Designing a nanobody against a Streptomyces thioesterase family protein

The target is a thioesterase family protein from Streptomyces, or possibly one domain of it.

Target sequence: MNLQVLSRVSSVVTKVFFRSYKVGLSEADFNGHLRSTRYLDYSADVRYAHLVEAGWTLRRITEAGVAPVSTVDELRYLREVNVDETITAAYRLTGASEDGARWQVSVDMTNSDNAVVATVMTTGAWIGLRSRRITAPPTDLAAAVNDLRSDDFVVLENANRPRPPSP

The site centres on a strand running from target Val13 to Arg19. It also includes Ser11 and Val12 just before the strand, Glu53 on a helix, Ala90 on another strand, and the loop residues Arg79, Ser112 to Asn114 and Asp151.

The binder is a 120-residue nanobody, numbered sequentially along its chain, and at first it has no reliable predicted placement on the target.

Starting sequence: QVQLQESGGGSVQAGGSLRLSCVASGSTSRISGTDWYRQAPGKQRELVAGISSSGKTNYGDFVKGRFTISRDNAKNTVYLQMDSLKPEDTAVYYCAAIVLESPTYMYRYWGHGTQVTVSS

Every structure and outcome here is computed, and nothing has been measured. Each mutant is made from the best design so far, called the reference, and compared with it. The changes are always in the binder.

Q: Does Thr104 to Val, in the CDR3 loop, hurt binding to the target?

A: No, it is predicted to be essentially neutral. The mutant does find a placement, with Val104 against target Phe17 and Glu53 and a backbone hydrogen bond to Phe18, but this brings no clear advantage. The starting design remains the reference.

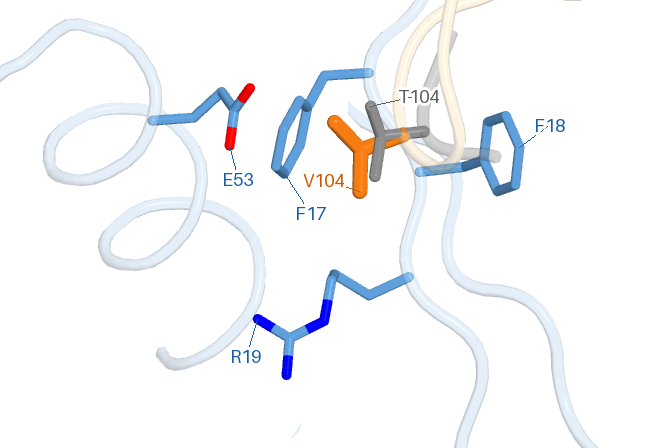
Thr104 to Val near target Phe17, Phe18, Arg19 and Glu53, with the old side chain gray, the new one orange and target residues blue. In every panel, a dashed line is a polar contact in that particular model; some don't hold up in repeat predictions, and the text doesn't count them.

Q: Could Lys56 to Pro, in CDR2, weaken the interaction?

A: Unlikely; predicted binding stays similar. Neither version docks convincingly, so there are no contacts to compare, and Lys56 stays.

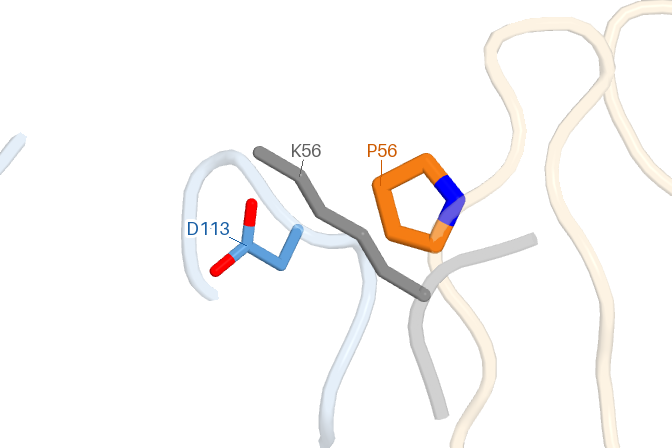
Lys56 to Pro, with target Asp113.

Q: What is the expected affinity change for Tyr105 to Val, in CDR3?

A: A large predicted increase. The previously unplaced binder now settles with Val105 against target Lys15. Valine is compact and favors extended backbones, which may help CDR3 lie alongside the target's strand. This mutant becomes the reference.

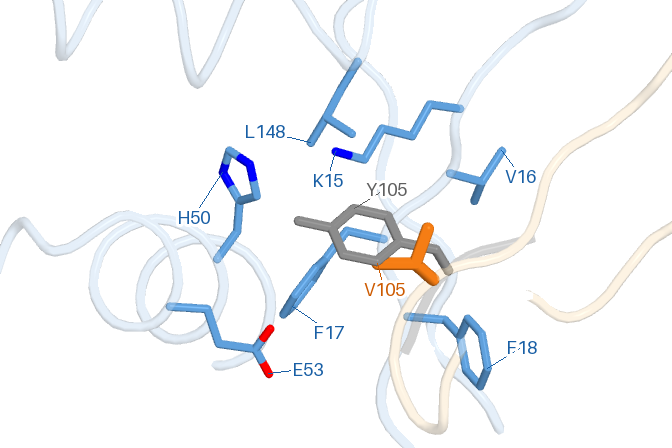
Tyr105 to Val, with target Lys15, Phe17, His50 and Glu53.

Q: Do Thr104 to Pro and Tyr107 to Ala together affect binding?

A: They seem to: predicted binding weakens sharply. In the reference, Thr104 touches target Phe17, hydrogen-bonds to Glu53 and pairs its backbone with Phe18, while Tyr107 rests on target Val13 and Lys15. The mutant has no dependable placement at all. Proline lacks the backbone NH used in strand pairing and alanine removes a broad ring, so either could be responsible. Neither is kept.

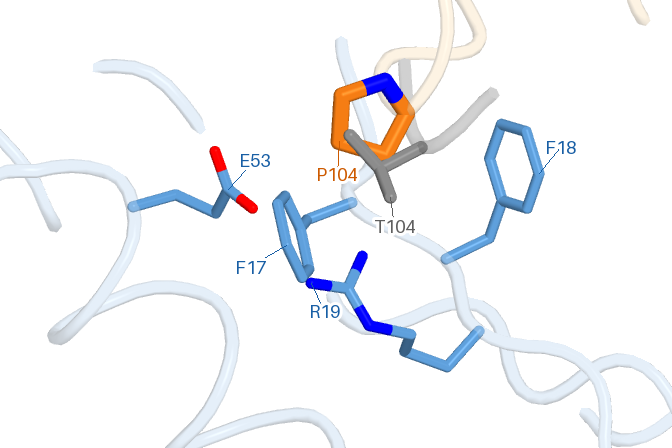
Thr104 to Pro, with target Phe17, Phe18, Arg19 and Glu53.

Q: Does Thr104 to Ser alone harm binding?

A: No, the prediction hardly moves. Serine keeps the contact with target Phe17 and the backbone bond to Phe18 but loses Glu53, while binder Lys56 gains contact with target Asp113. The Glu53 bond appears dispensable here. The reference stands.

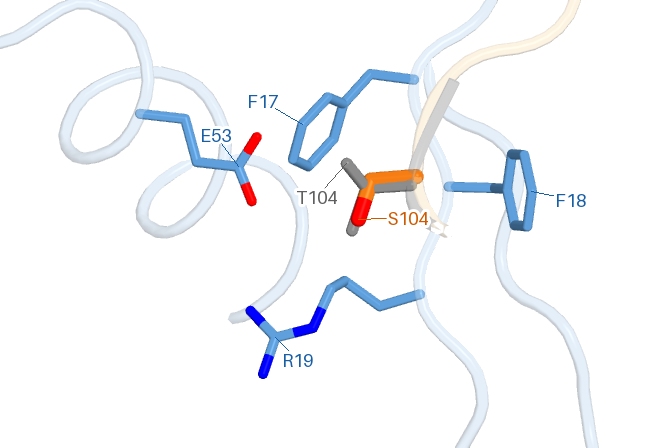
Thr104 to Ser, with target Phe17, Phe18 and Glu53.

Q: Could Thr34 to Val in CDR1, with Arg108 to Ile in CDR3, weaken the interaction?

A: Unlikely; the pair is predicted to strengthen it. Ile108 keeps arginine's backbone hydrogen bond to target Thr14 and adds hydrophobic contact with Val16. Position 34 makes no consistent target contact before or after. The new packing is a plausible explanation, but neither change is tested alone. Both enter the reference.

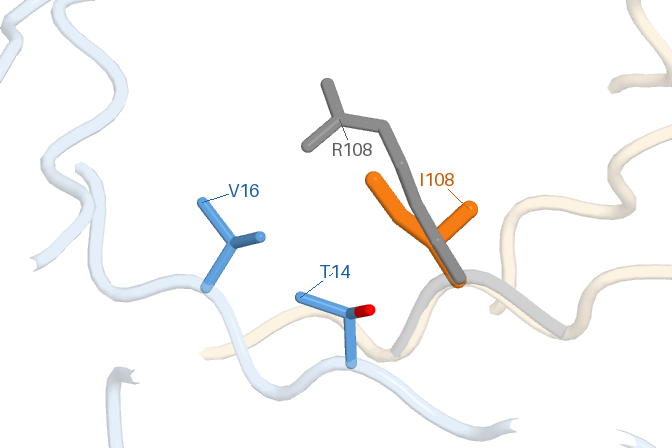
Arg108 to Ile, with target Thr14 and Val16.

Q: What affinity change is expected from Thr104 to Phe with Val105 to Leu?

A: A large predicted decrease. Phe104 retains target Phe17 and the backbone bond to Phe18 but trades Glu53 for Arg19, and Leu105 still touches Lys15. The whole binder shifts, and its framework residues Arg45 and Trp110 lose their salt bridge and packing, respectively, with target Asp151. Added bulk at one or both positions may displace it. The pair is dropped.

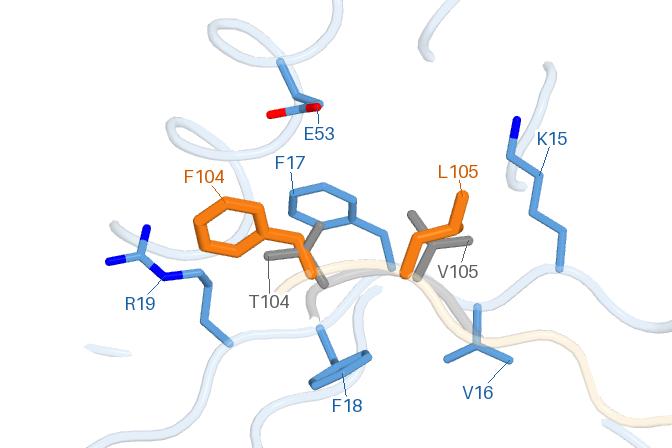
Thr104 to Phe and Val105 to Leu, with target Lys15, Phe17, Arg19 and Glu53.

Q: Is binding affected by Val105 to Tyr with Ile108 to Leu?

A: It seems so: modelled binding is far weaker. Tyr105 reaches beyond target Lys15 to Phe17, His50 and Glu53, while Leu108 keeps the backbone bond to Thr14 but loses Val16. Touching more residues need not mean fitting better. The earlier gain from removing Tyr105 makes it the likelier cause, though this mutant cannot separate the changes. The reference stands.

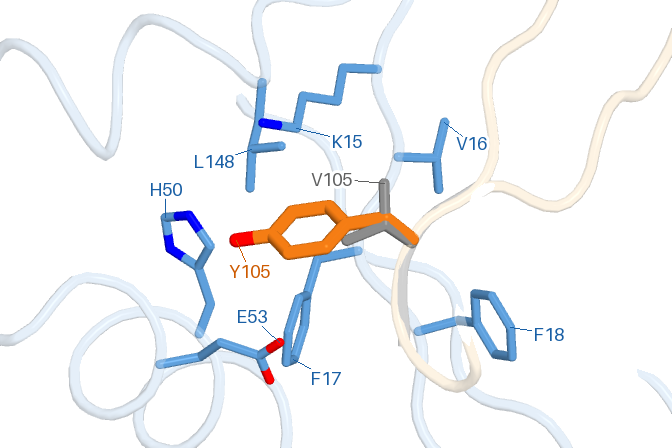
Val105 to Tyr, with target Lys15, Phe17, His50 and Glu53.

Q: Does Met106 to Tyr, in CDR3, hurt binding?

A: No, it is predicted to help. Both residues form a backbone hydrogen bond with target Val16 and lie against Val16 and Phe18. Since the partners are the same, the gain may come from a rigid ring covering this hydrophobic patch better than flexible methionine. Tyr106 joins the reference.

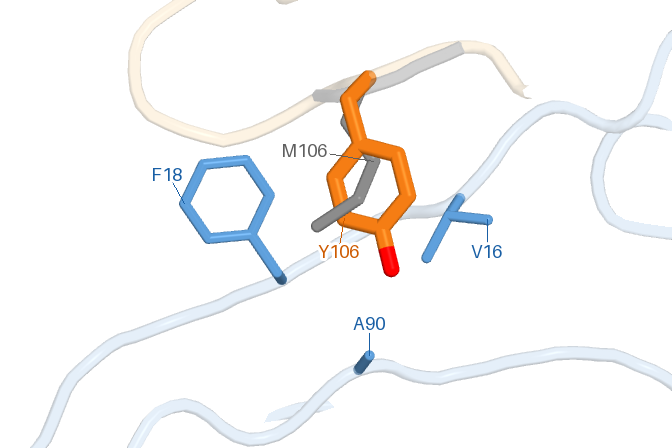
Met106 to Tyr, with target Val16, Phe18 and Ala90.

Q: Could Leu100 to Val, in CDR3, weaken the interaction?

A: Unlikely; it is expected to stay similar. The shorter valine gives up leucine's contact with target Phe18, which suggests that contact contributes little. Leu100 stays.

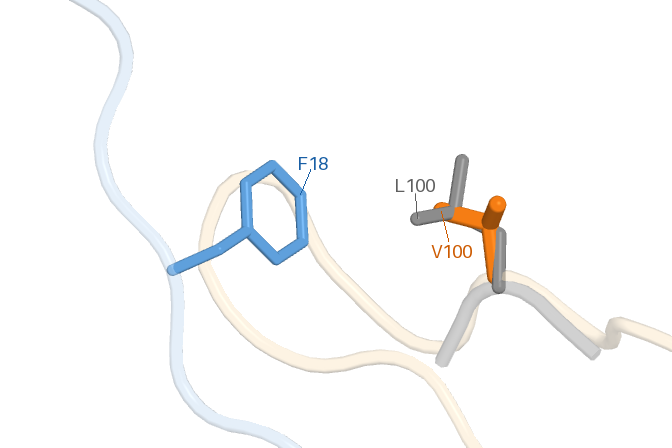
Leu100 to Val, with target Phe18.

Q: What is the expected affinity change for Ile108 to Leu alone?

A: None to speak of in the prediction. This time leucine keeps both the backbone bond to target Thr14 and the packing on Val16, and binder Asn58 gains a hydrogen bond to the backbone of target Asn114. This points further to Tyr105 as the cause of the earlier paired loss, although the reference has since gained Tyr106. Ile108 stays.

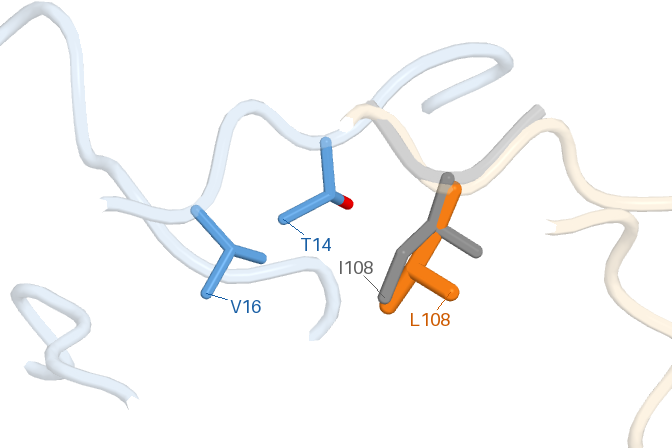
Ile108 to Leu, with target Thr14 and Val16.

Q: Do Tyr107 to Phe and Tyr109 to Ala, both in CDR3, affect binding?

A: They seem to: predicted binding falls steeply. Both tyrosines lie against target Val13. Phe107 keeps only Lys15, Ala109 merely grazes Val12 and Val13, and binder Leu100 loses target Phe18. Uncovering Val13 may be the cost, but the blame cannot be divided. Both tyrosines stay.

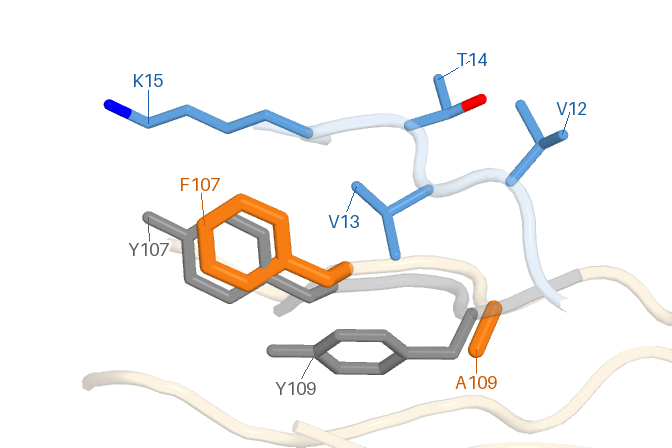
Tyr107 to Phe and Tyr109 to Ala, with target Val12, Val13 and Lys15.

Q: Does Tyr106 to His harm binding?

A: Yes, predicted binding suffers. Histidine keeps the backbone bond to target Val16 and still touches Val16 and Phe18, though binder Trp110 loses target Asp151. A smaller, more polar ring probably suits this hydrophobic patch less well. Tyr106 stays.

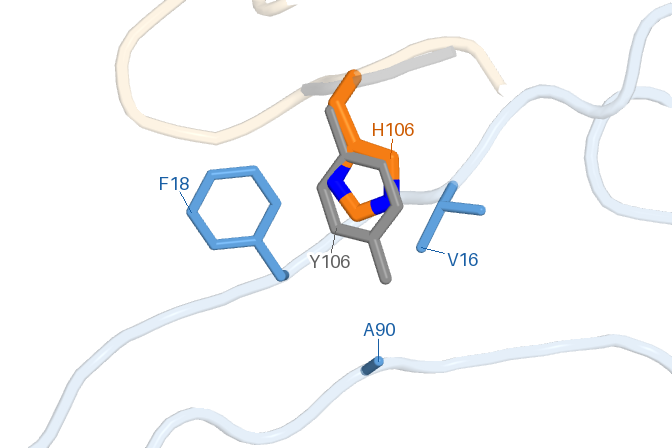
Tyr106 to His, with target Val16, Phe18 and Ala90.

Q: Could Tyr109 to Ser weaken the interaction?

A: Yes, it is predicted to weaken it greatly. Serine loses the packing on target Val13, and neighboring binder Trp110 loses its hydrogen bond to target Thr14 and its contact with Asp151. The ring at 109 appears both to cover Val13 and to steady this end of the loop. The change is discarded.

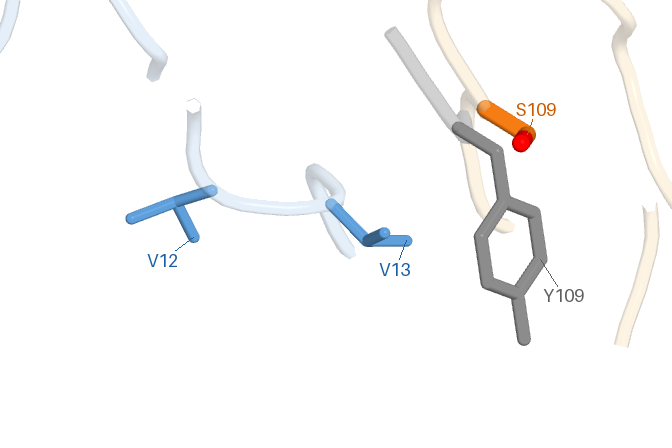
Tyr109 to Ser, with target Val12 and Val13.

Q: What affinity change is expected from Thr104 to Ser in the current reference?

A: Essentially none is predicted. Serine keeps target Phe17 and the backbone bond to Phe18, and this time also hydrogen-bonds to Glu53, though without packing against it. Either small hydroxyl side chain seems to serve. Thr104 stays.

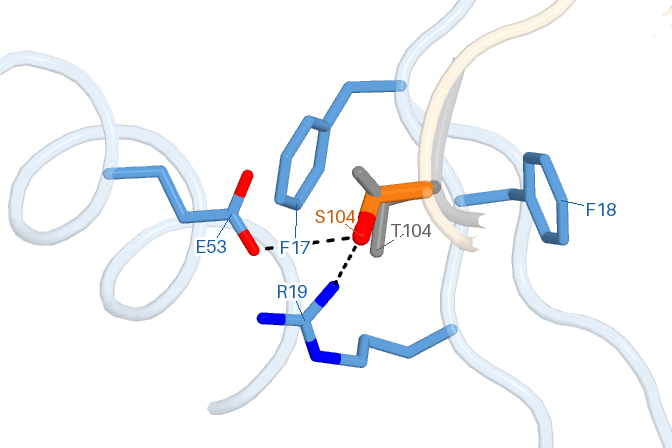
Thr104 to Ser, with target Phe17, Phe18 and Glu53.

Q: Does Tyr107 to Lys affect binding?

A: It seems to: modelled binding weakens. Lysine still touches target Val13 but loses Lys15, and binder Trp110 loses target Asp151. Tyrosine can lie along the hydrocarbon stem of Lys15, whereas another positive charge may be repelled. Tyr107 stays.

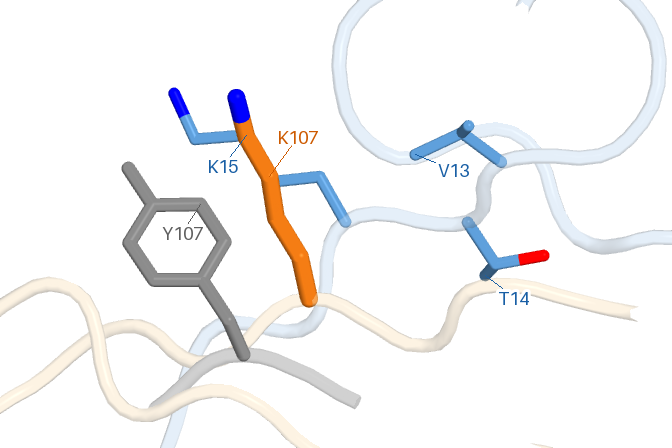
Tyr107 to Lys, with target Val13, Thr14 and Lys15.

Q: Do Leu100 to Tyr and Pro103 to Met, both in CDR3, hurt binding?

A: No, together they are predicted to be about neutral. Tyr100 lies against target Phe18 as leucine does, and Met103, like proline, only brushes it. Neither is carried forward.

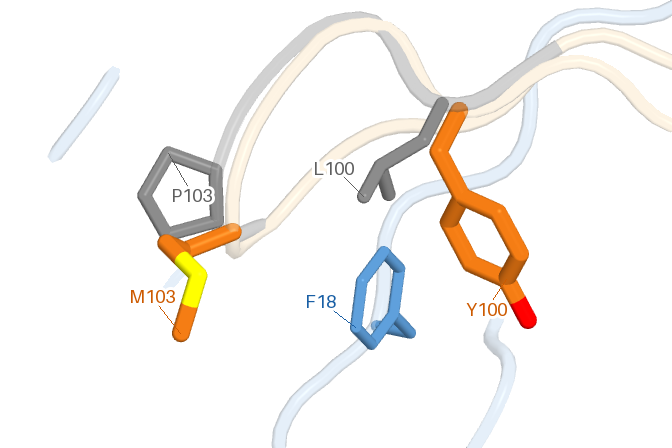
Leu100 to Tyr and Pro103 to Met, with target Phe18.

The best design carries Thr34 to Val, Tyr105 to Val, Met106 to Tyr and Arg108 to Ile. It is predicted to bind far better than the starting design, with moderate confidence in the modelled interface.

Final sequence: QVQLQESGGGSVQAGGSLRLSCVASGSTSRISGVDWYRQAPGKQRELVAGISSSGKTNYGDFVKGRFTISRDNAKNTVYLQMDSLKPEDTAVYYCAAIVLESPTVYYIYWGHGTQVTVSS

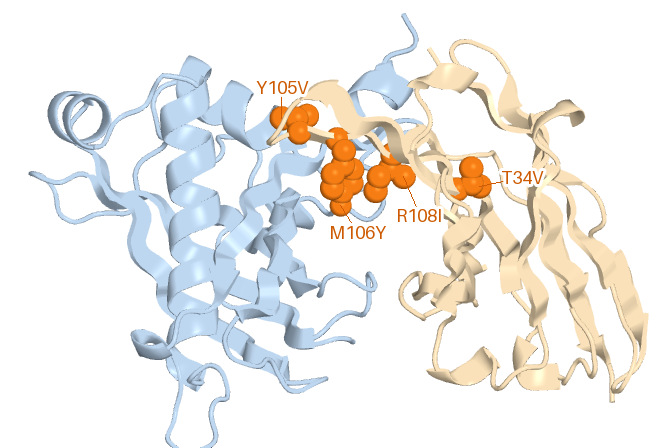
The final complex, with the target pale blue, the binder pale orange and side chains that differ from the start as orange spheres.

What does this target want from a binder? The predictions favor an extended CDR3 paired with the target's strand, with backbone hydrogen bonds from binder positions 104, 106, 108 and 110 to target Phe18, Val16, Thr14 and Val12, respectively. They favor small Thr or Ser at 104, compact Val at 105 against target Lys15, Tyr at 106 over Val16 and Phe18, and Ile or Leu at 108 against Val16. Tyrosines at 107 and 109 cover target Val13, with Tyr107 also resting on Lys15.

Around this core, binder Trp110 packs against target Val12 and Asp151, and binder Arg45, Lys56 and Asp61 form salt bridges with target Asp151, Asp113 and Arg79, respectively, though their individual worth is not established. Position 100 appears tolerant.

The predictions argue against Tyr at 105, His at 106, Lys at 107 and a small side chain at 109. Proline or Phe at 104, Leu at 105, and Ala or Phe at 107 also warrant caution, although each appears only alongside another change.